User: The target is a Death-on-curing family protein from Pasteurellaceae, possibly one domain of it.

Target sequence: MLYENTDNIFDIAALYAVAIAKAHAFPDGNKRTALVAMLTSLDLQGIEIEPNHGLDDTMVEVASSTIDFKQLSMHLQNLI

Starting nanobody: QVQLVESGGGLVQPGGSLRLSCVDSRSIISRAINNWYRQAPGKERELVAALISPGYTEYADSVKGRFTISRDNAKNTVYLQMRDLKPEDTAVYYCNLLDPRDIDDDPWGQGTQVTVSS

Backbone model:
């Protein structure tokens, strides 16, 4: 069992996105659901990221395992 | 080891209601994505409802407007309120918590049977 132990709010938001984007779960829009969940996780912590930063393309990379949660976390941190 | 216990299923007539419960012994529901799945005989398991965050839920098209997912963090319990039940809702219902800090597969529980028949 792999456990990611972090208190970094960007890491946590990225872990949500990876979990949802890779889940065999939602009939449509796994990437969209992952994106919304990630942004909502940050918003609950007082951090707003505008959804027009090309994050849709980023979620494609997450879903295809082209980037991992650490790379996604770093990308999010660079947007603010 | 079993960490999720589903209950509340039963036999109900079309148009009826049931409320399913899922108790989590790990006390992680507040950080996890809370999901309900179902599996009818001969079919693949499908996502029915997800509570992704406060105010953000997703539902399968076949149950939108009829099912409501919710949780009670103090009781470590996730609920699925099912209304206007139809024969096609007959299935074993499973809860599942997706913990973003530990995304490895957890074993599925036994589930709770819902049977909709006149």
């Amino acid at each position: 069992m792999l456990y990611e132990n972090t208190d970094n709010i960007f890491d946590i938001a990225a872990l949500y996105a990876v979990a949802i984007a890779k889940a065999h779960a939602f009939p449509d829009g796994n990437k969209r659901t992952a994106l919304v969940a990630m942004l909502t996780s940050l918003d609950l912590q007082g951090i707003e990221i505008e959804p027009n930063h090309g994050l849709d393309d980023t979620m494609v990379e997450v879903a295809s395992s082209t980037i991992d949660f650490k790379q996604l976390s770093m990308h999010l941190q660079n947007l603010i | 080891q079993v960490q999720l216990v589903e209950s509340g299923g039963g036999l109900v007539q079309p148009g009826g209601s049931l409320r399913l419960s899922c108790v989590d012994s790990r006390s992680i529901i507040s950080r996890a994505i809370n999901n309900w799945y179902r599996q009818a005989p001969g079919k693949e398991r499908e996502l029915v409802a997800a509570l992704i965050s406060p105010g953000y839920t997703e539902y399968a098209d076949s149950v939108k407007g009829r099912f409501t997912i919710s949780r009670d963090n103090a009781k470590n319990t996730v609920y699925l309120q099912m209304r206007d039940l139809k024969p096609e809702d007959t299935a074993v219902y499973y809860c599942n918590l997706l913990d973003p800090r530990d995304i490895d597969d957890d074993p599925w529980g036994q589930g709770t049977q819902v049977t909709v028949s006149s």

Expert: Every structure and outcome here comes from a computed prediction, with nothing measured in a lab.

User: Numbering sequentially along each chain, the first trial changes the nanobody's Leu98 to Tyr and Arg101 to Tyr, both in CDR3. What happens?

Expert: The starting design has no reliable pose, so neither residue has known partners. The pair is expected to hurt. The variant's placement is also uncertain, leaving no contacts to explain why.

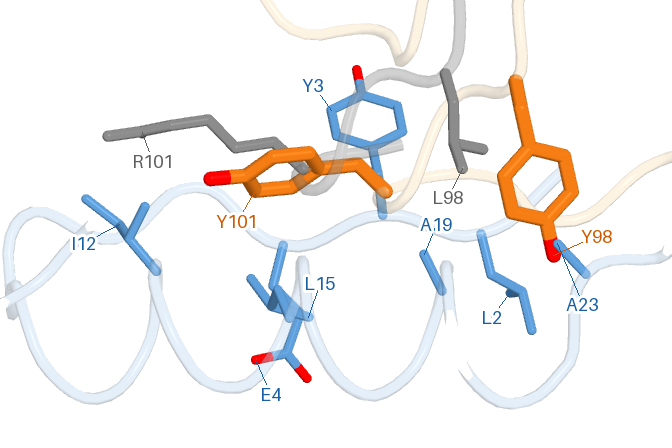
Leu98 to Tyr and Arg101 to Tyr near target Tyr3, Leu15 and Ala23, with old side chains gray, new ones orange and target residues blue. Here and below, any dashes link polar atoms that lie close in one sampled model; the text goes by what most predictions agree on, which may be fewer bonds.

User: What about Ile33 to Leu in CDR1 and Pro100 to Leu in CDR3?

Expert: Again starting without defined contacts, this is a poorer predicted binder. It finds no dependable pose either.

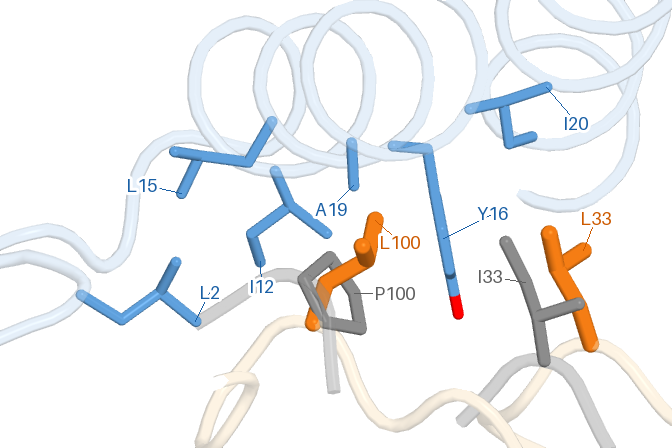
Ile33 to Leu and Pro100 to Leu near target Leu15, Tyr16 and Ile20.

User: And Ser53 to Lys in CDR2 with Ile103 to Asn in CDR3?

Expert: Neither original residue can be placed against the target. The substitutions are predicted to impair binding, and the pose remains unresolved.

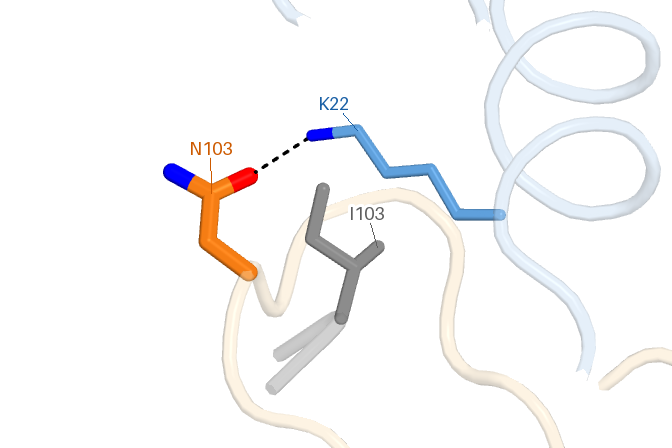
Ile103 to Asn near target Lys22, with the old binder laid onto the new pose.

User: What do Pro100 to Ile and Arg101 to Tyr do together?

Expert: From the same uncertain start, they give a better predicted binder, which becomes the working design. A clear pose emerges, with Ile100 against the target's helical Leu15, Tyr16 and Ala19. Tyr101 lies along target Tyr3, Glu4, Asn5 and Leu15, making a backbone-to-backbone hydrogen bond with Tyr3. The pair probably anchors CDR3 between the helix and the N-terminal loop. Tyr101 brought no gain alongside Tyr98, so its context seems to matter.

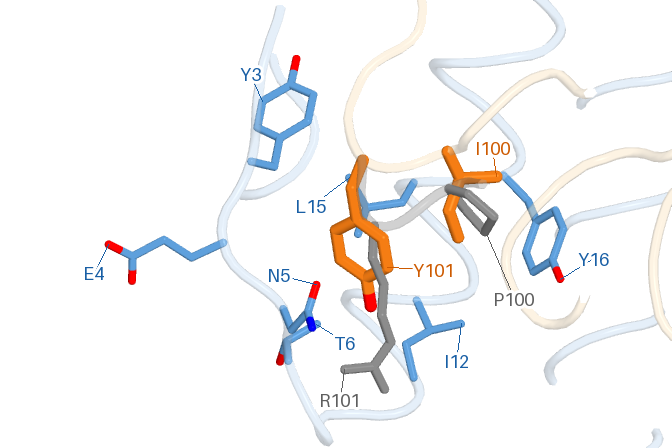
Pro100 to Ile and Arg101 to Tyr beside target Tyr3, Asn5, Leu15 and Tyr16.

User: Next come Ser30 to Gly in CDR1 and Ser53 to Leu.

Expert: Ser30 grazes target Tyr16, and Ser53 rests against it. The pair is expected to help, and both join the working design. Gly30 still only grazes Tyr16, but Leu53 also reaches target Ala37, Thr40 and Ser41, while the binder's Tyr56 leaves target Thr33. A greasy side chain bridging two helical stretches is the likely benefit, though it is not tested alone.

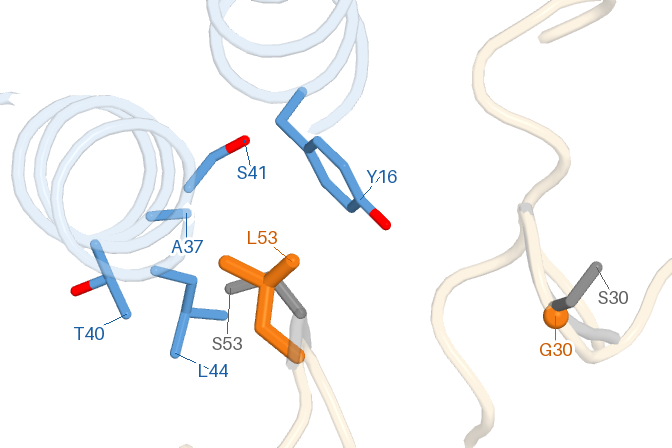
Ser30 to Gly and Ser53 to Leu beside target Tyr16, Ala37, Thr40 and Ser41.

User: How about Ile33 to His and Tyr101 to Phe?

Expert: Ile33 sits against target Tyr16 and Ile20, while Tyr101 holds the N-terminal loop and Leu15. This is a far poorer predicted binder. Phe101 keeps those contacts, but His33 moves to target Phe26, which the binder's Ile52 loses. A polar ring may suit the hydrophobic helix face badly, although the missing hydroxyl at 101 could also contribute.

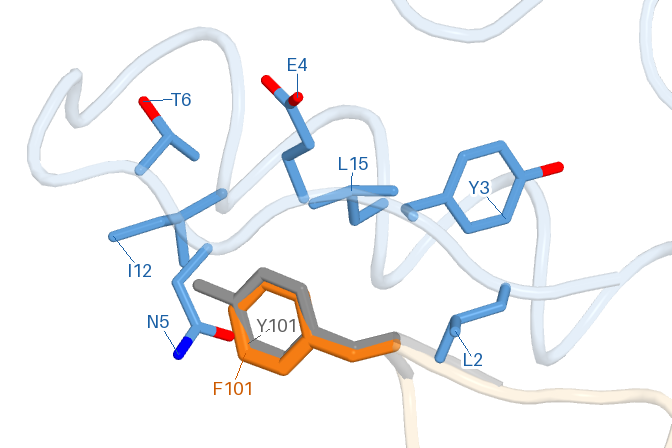
Tyr101 to Phe beside target Tyr3, Glu4, Asn5 and Leu15.

User: What if Ile52 goes to Asn in CDR2 and Ile100 to Met?

Expert: Ile52 contacts target Phe26, and Ile100 covers Leu15, Tyr16 and Ala19. The substitutions are predicted to impair binding severely, and no reliable pose survives. Plausibly Asn is too polar for the aromatic neighbor, or flexible Met fits less snugly than branched Ile.

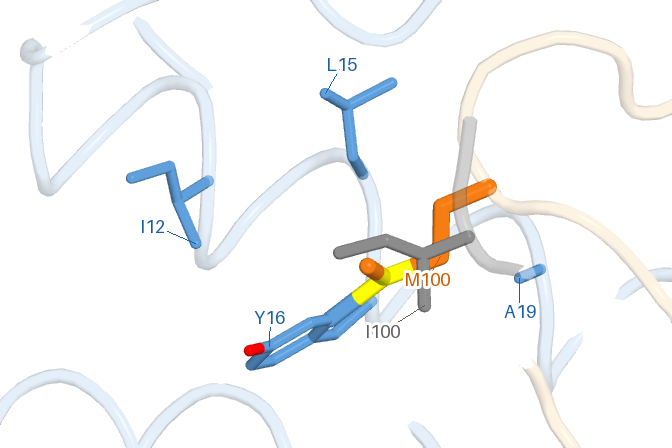
Ile100 to Met near target Ile12, Leu15, Tyr16 and Ala19.

User: And Leu53 to Pro with Tyr101 to Phe?

Expert: Leu53 spans target Tyr16, Ala37, Thr40 and Ser41, and Tyr101 lines the N-terminal loop. The variant is expected to be a much weaker binder. Pro53 retains only Tyr16, and Phe101 keeps its backbone bond but loses packing against Tyr3 and Glu4. The binder's Ile52 shifts from target Phe26 to Tyr16 and Ile20, suggesting that proline reshapes CDR2.

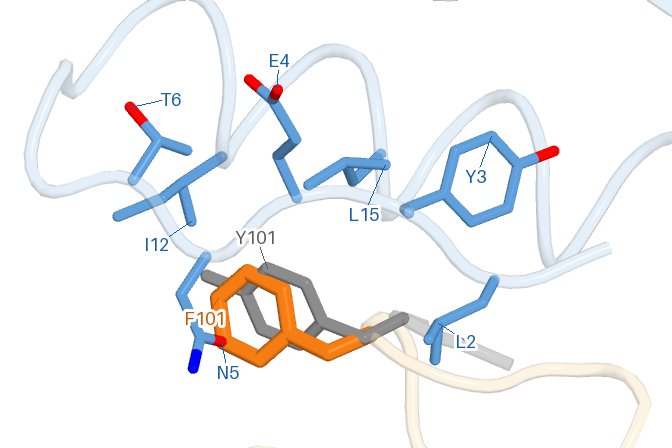
Tyr101 to Phe near target Tyr3, Glu4, Asn5 and Leu15.

User: Suppose Leu53 to Pro comes with Arg31 to Val in CDR1.

Expert: Arg31 hydrogen-bonds to target Asn5, and Leu53 bridges the helices. This is expected to hurt badly. Val31 trades the Asn5 bond for one from its backbone to target Tyr16. Pro53 again touches only Tyr16, and Ile52 shifts as before, making proline the common suspect.

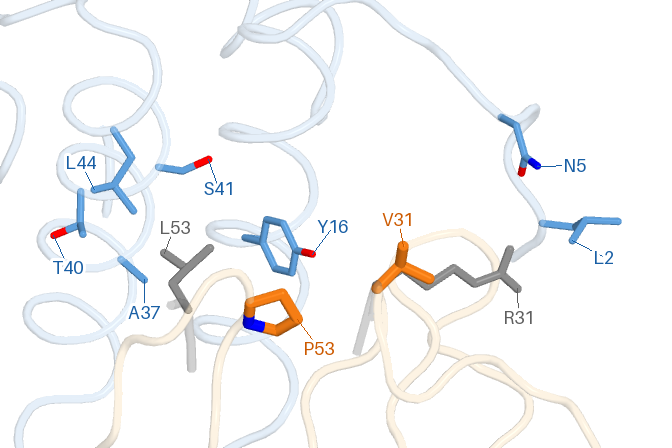
Arg31 to Val and Leu53 to Pro near target Asn5, Tyr16, Ala37 and Thr40.

User: What about Tyr56 to Ser in CDR2 and Asp102 to Pro in CDR3?

Expert: Tyr56 covers target Val36 and Ala37, and Asp102 touches Leu2. The result is a much poorer predicted binder. Ser56 makes no lasting contact, Pro102 just brushes target Leu15, and Tyr101 loses its backbone bond to Tyr3. Serine is probably too small, and proline may distort the neighboring backbone.

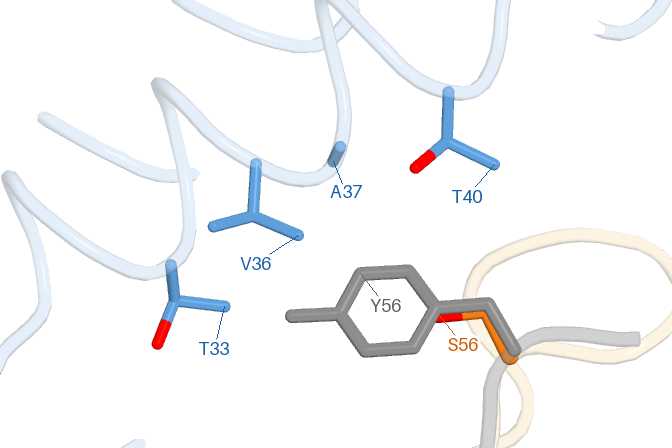
Tyr56 to Ser near target Thr33, Val36, Ala37 and Thr40.

User: And two glycines, Pro54 to Gly in CDR2 and Tyr101 to Gly?

Expert: Pro54 only skims target Leu44, whereas Tyr101 has its broad loop contact. Binding is predicted to be greatly impaired, and the pose becomes uncertain. Removing the ring likely costs an anchor, and glycines may loosen both CDRs.

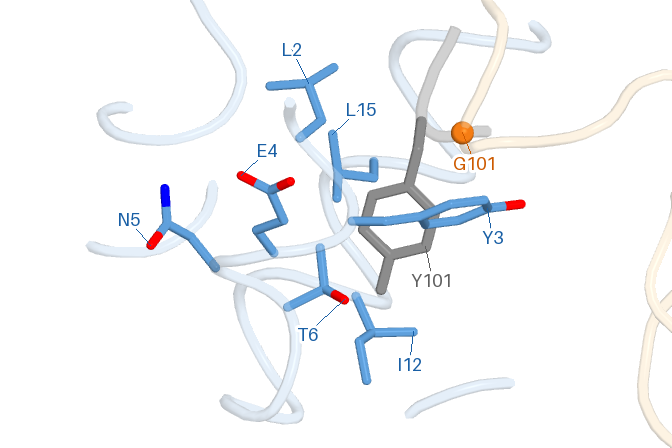
Tyr101 to Gly near target Tyr3, Glu4, Asn5 and Leu15.

User: How do Ile33 to Leu, Ile100 to Leu and Tyr101 to Arg fare?

Expert: The isoleucines cover the target helix around Tyr16, with Tyr101 on the adjacent loop. The variant is expected to be a far weaker binder. Leu33 preserves its position's contacts, but Leu100 keeps only target Tyr16 and Arg101 only Leu15. Asp102 also loses target Leu2. CDR3 seems to need particular shapes, since even the isomer of Ile covers less here.

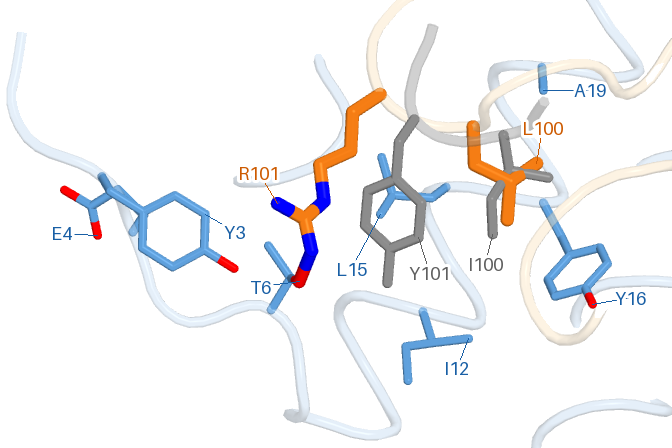
Ile100 to Leu and Tyr101 to Arg near target Tyr3, Leu15, Tyr16 and Ala19.

User: What about Gly55 to Thr in CDR2, plus Ile103 to Trp and Asp106 to Arg in CDR3?

Expert: Only Ile103 has steady partners, target Ala19 and Lys22. The trio is predicted to improve binding and enters the working design. Trp103 adds target Leu2 and Ala23, Thr55 meets Leu44, and Arg106 brushes Ala23 and Ala25. Asp102 also gains target Met1. The broad indole plausibly fills space between loop and helix, though credit cannot be divided.

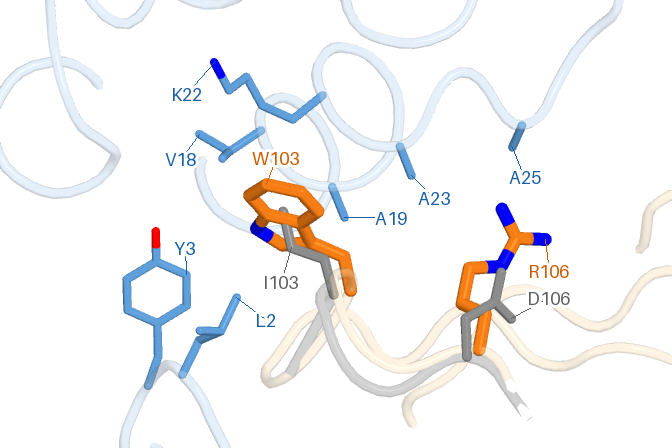
Ile103 to Trp and Asp106 to Arg near target Leu2, Ala19, Lys22 and Ala23.

User: And Ala32 to Ser in CDR1 with Asp105 to Asn in CDR3?

Expert: Neither holds a steady contact with the target. The variant is a better predicted binder, so both carry forward. The new residues make no steady contact either, although Pro54 now settles against target Leu44. The contacts do not really explain the gain.

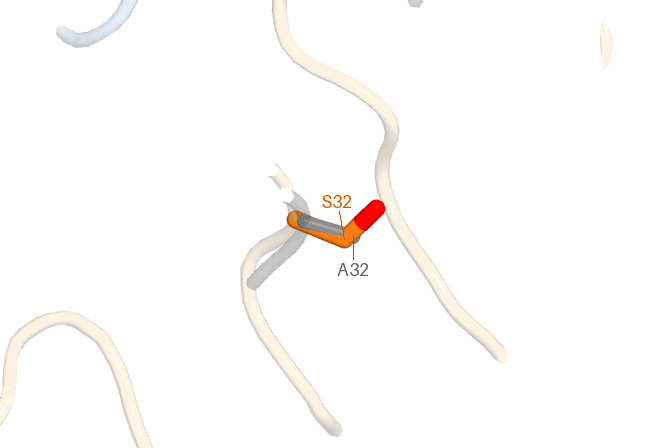
Ala32 to Ser, with no target residue close enough to be drawn.

User: What happens with Thr55 to Asp and Tyr101 to Arg?

Expert: Thr55 touches target Leu44. Tyr101 by now covers Tyr3 through Thr6 and Leu15, hydrogen-bonding to the backbones of Leu2, Tyr3 and Thr6. The pair is expected to hurt. Asp55 loses Leu44, Arg101 again keeps only Leu15, and Arg31 loses its bond to target Asn5. Charged side chains appear to be poor replacements at these packing positions.

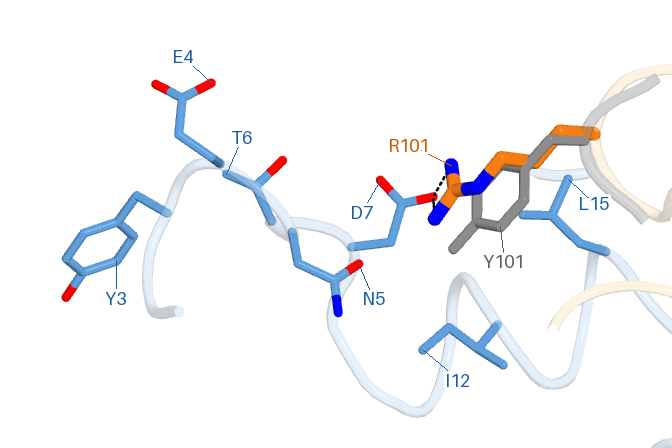
Tyr101 to Arg near target Tyr3, Asn5, Thr6 and Leu15.

User: How about Tyr56 to Leu and Leu98 to Tyr?

Expert: Tyr56 lies on target Val36 and Ala37, and Leu98 on Ala19 and Ala23. Predicted binding is about the same, so the working design stays. Leu56 keeps both partners and adds target Thr40, while Tyr98 swaps Ala19 for Ala25. The binder's Asn35 gains a hydrogen bond to the Ala25 backbone, but Ile100 loses Ala19. Gains and losses may cancel.

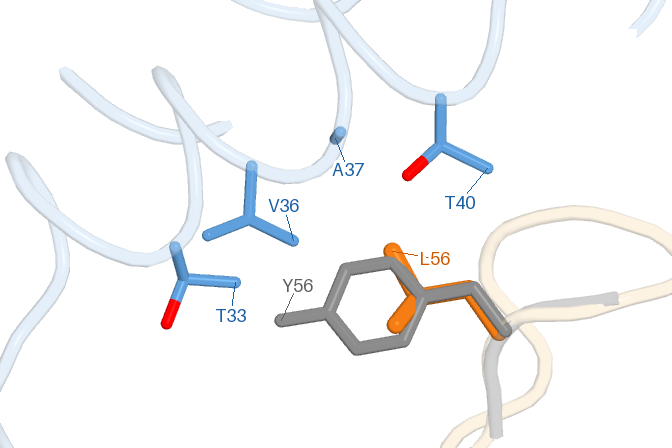
Tyr56 to Leu beside target Val36, Ala37 and Thr40.

User: And Gly30 to Asn, Ile52 to Leu and Pro54 to Arg?

Expert: Gly30 skims target Tyr16, Ile52 contacts Phe26, and Pro54 rests on Leu44. This is expected to be a weaker binder. Asn30 changes little, but Leu52 moves to Tyr16 and Arg54 finds no stable partner. Thr55 loses target Leu44 and Tyr56 loses Ala37, suggesting that CDR2 slips out of position.

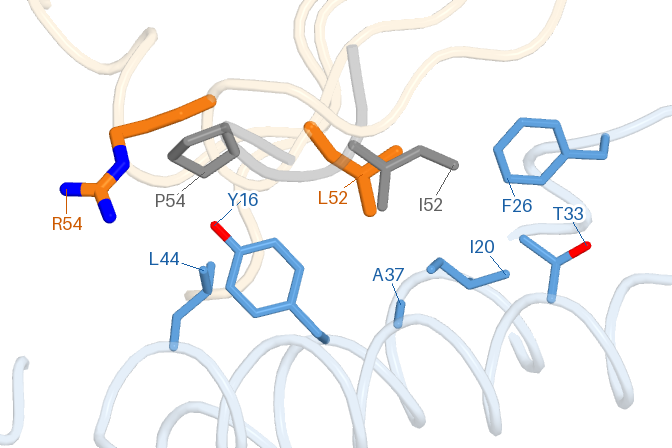
Ile52 to Leu and Pro54 to Arg near target Tyr16, Phe26 and Leu44.

User: Which design is best overall, and what does this target want?

Expert: The working design, a far better predicted binder than the start, carries Gly30, Ser32, Leu53, Thr55, Ile100, Tyr101, Trp103, Asn105 and Arg106.

Final sequence: QVQLVESGGGLVQPGGSLRLSCVDSRSIIGRSINNWYRQAPGKERELVAALILPTYTEYADSVKGRFTISRDNAKNTVYLQMRDLKPEDTAVYYCNLLDIYDWDNRPWGQGTQVTVSS

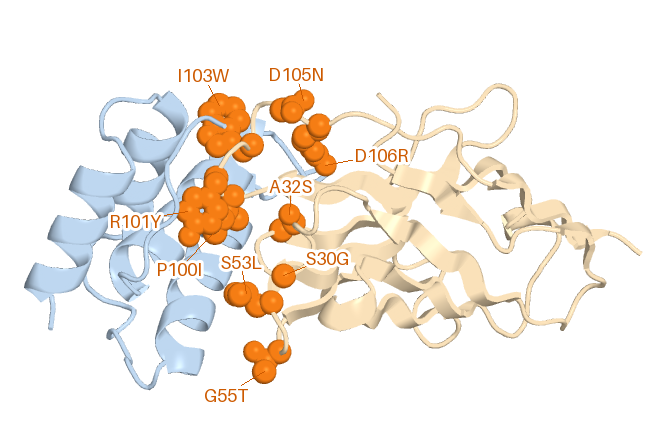
The whole final complex, with the target pale blue, the binder pale orange and side chains that differ from the start as orange spheres.

The predictions favor hydrophobic coverage of the target helix from Leu15 to Ala23, using the binder's Ile33, Ile100 and a large Trp103. They favor Tyr101 along the target's N-terminal loop, supported by hydrogen bonds from Asp102 and Arg31. In CDR2, Leu53 bridges target Tyr16 and the helix bearing Ala37, Pro54 and Thr55 cover Leu44, and position 56 suits a sizable side chain such as Tyr or Leu. Target Phe26 meets the binder's Leu47, Ala50 and Ile52, while framework Tyr37 hydrogen-bonds to the Ala25 backbone.

Though tested only in combinations, the predictions disfavor proline at binder positions 53 and 102, polar replacements at 33 and 52, charge at 54 and 55, serine at 56, Leu or Met at 100, and Phe, Gly or Arg at 101.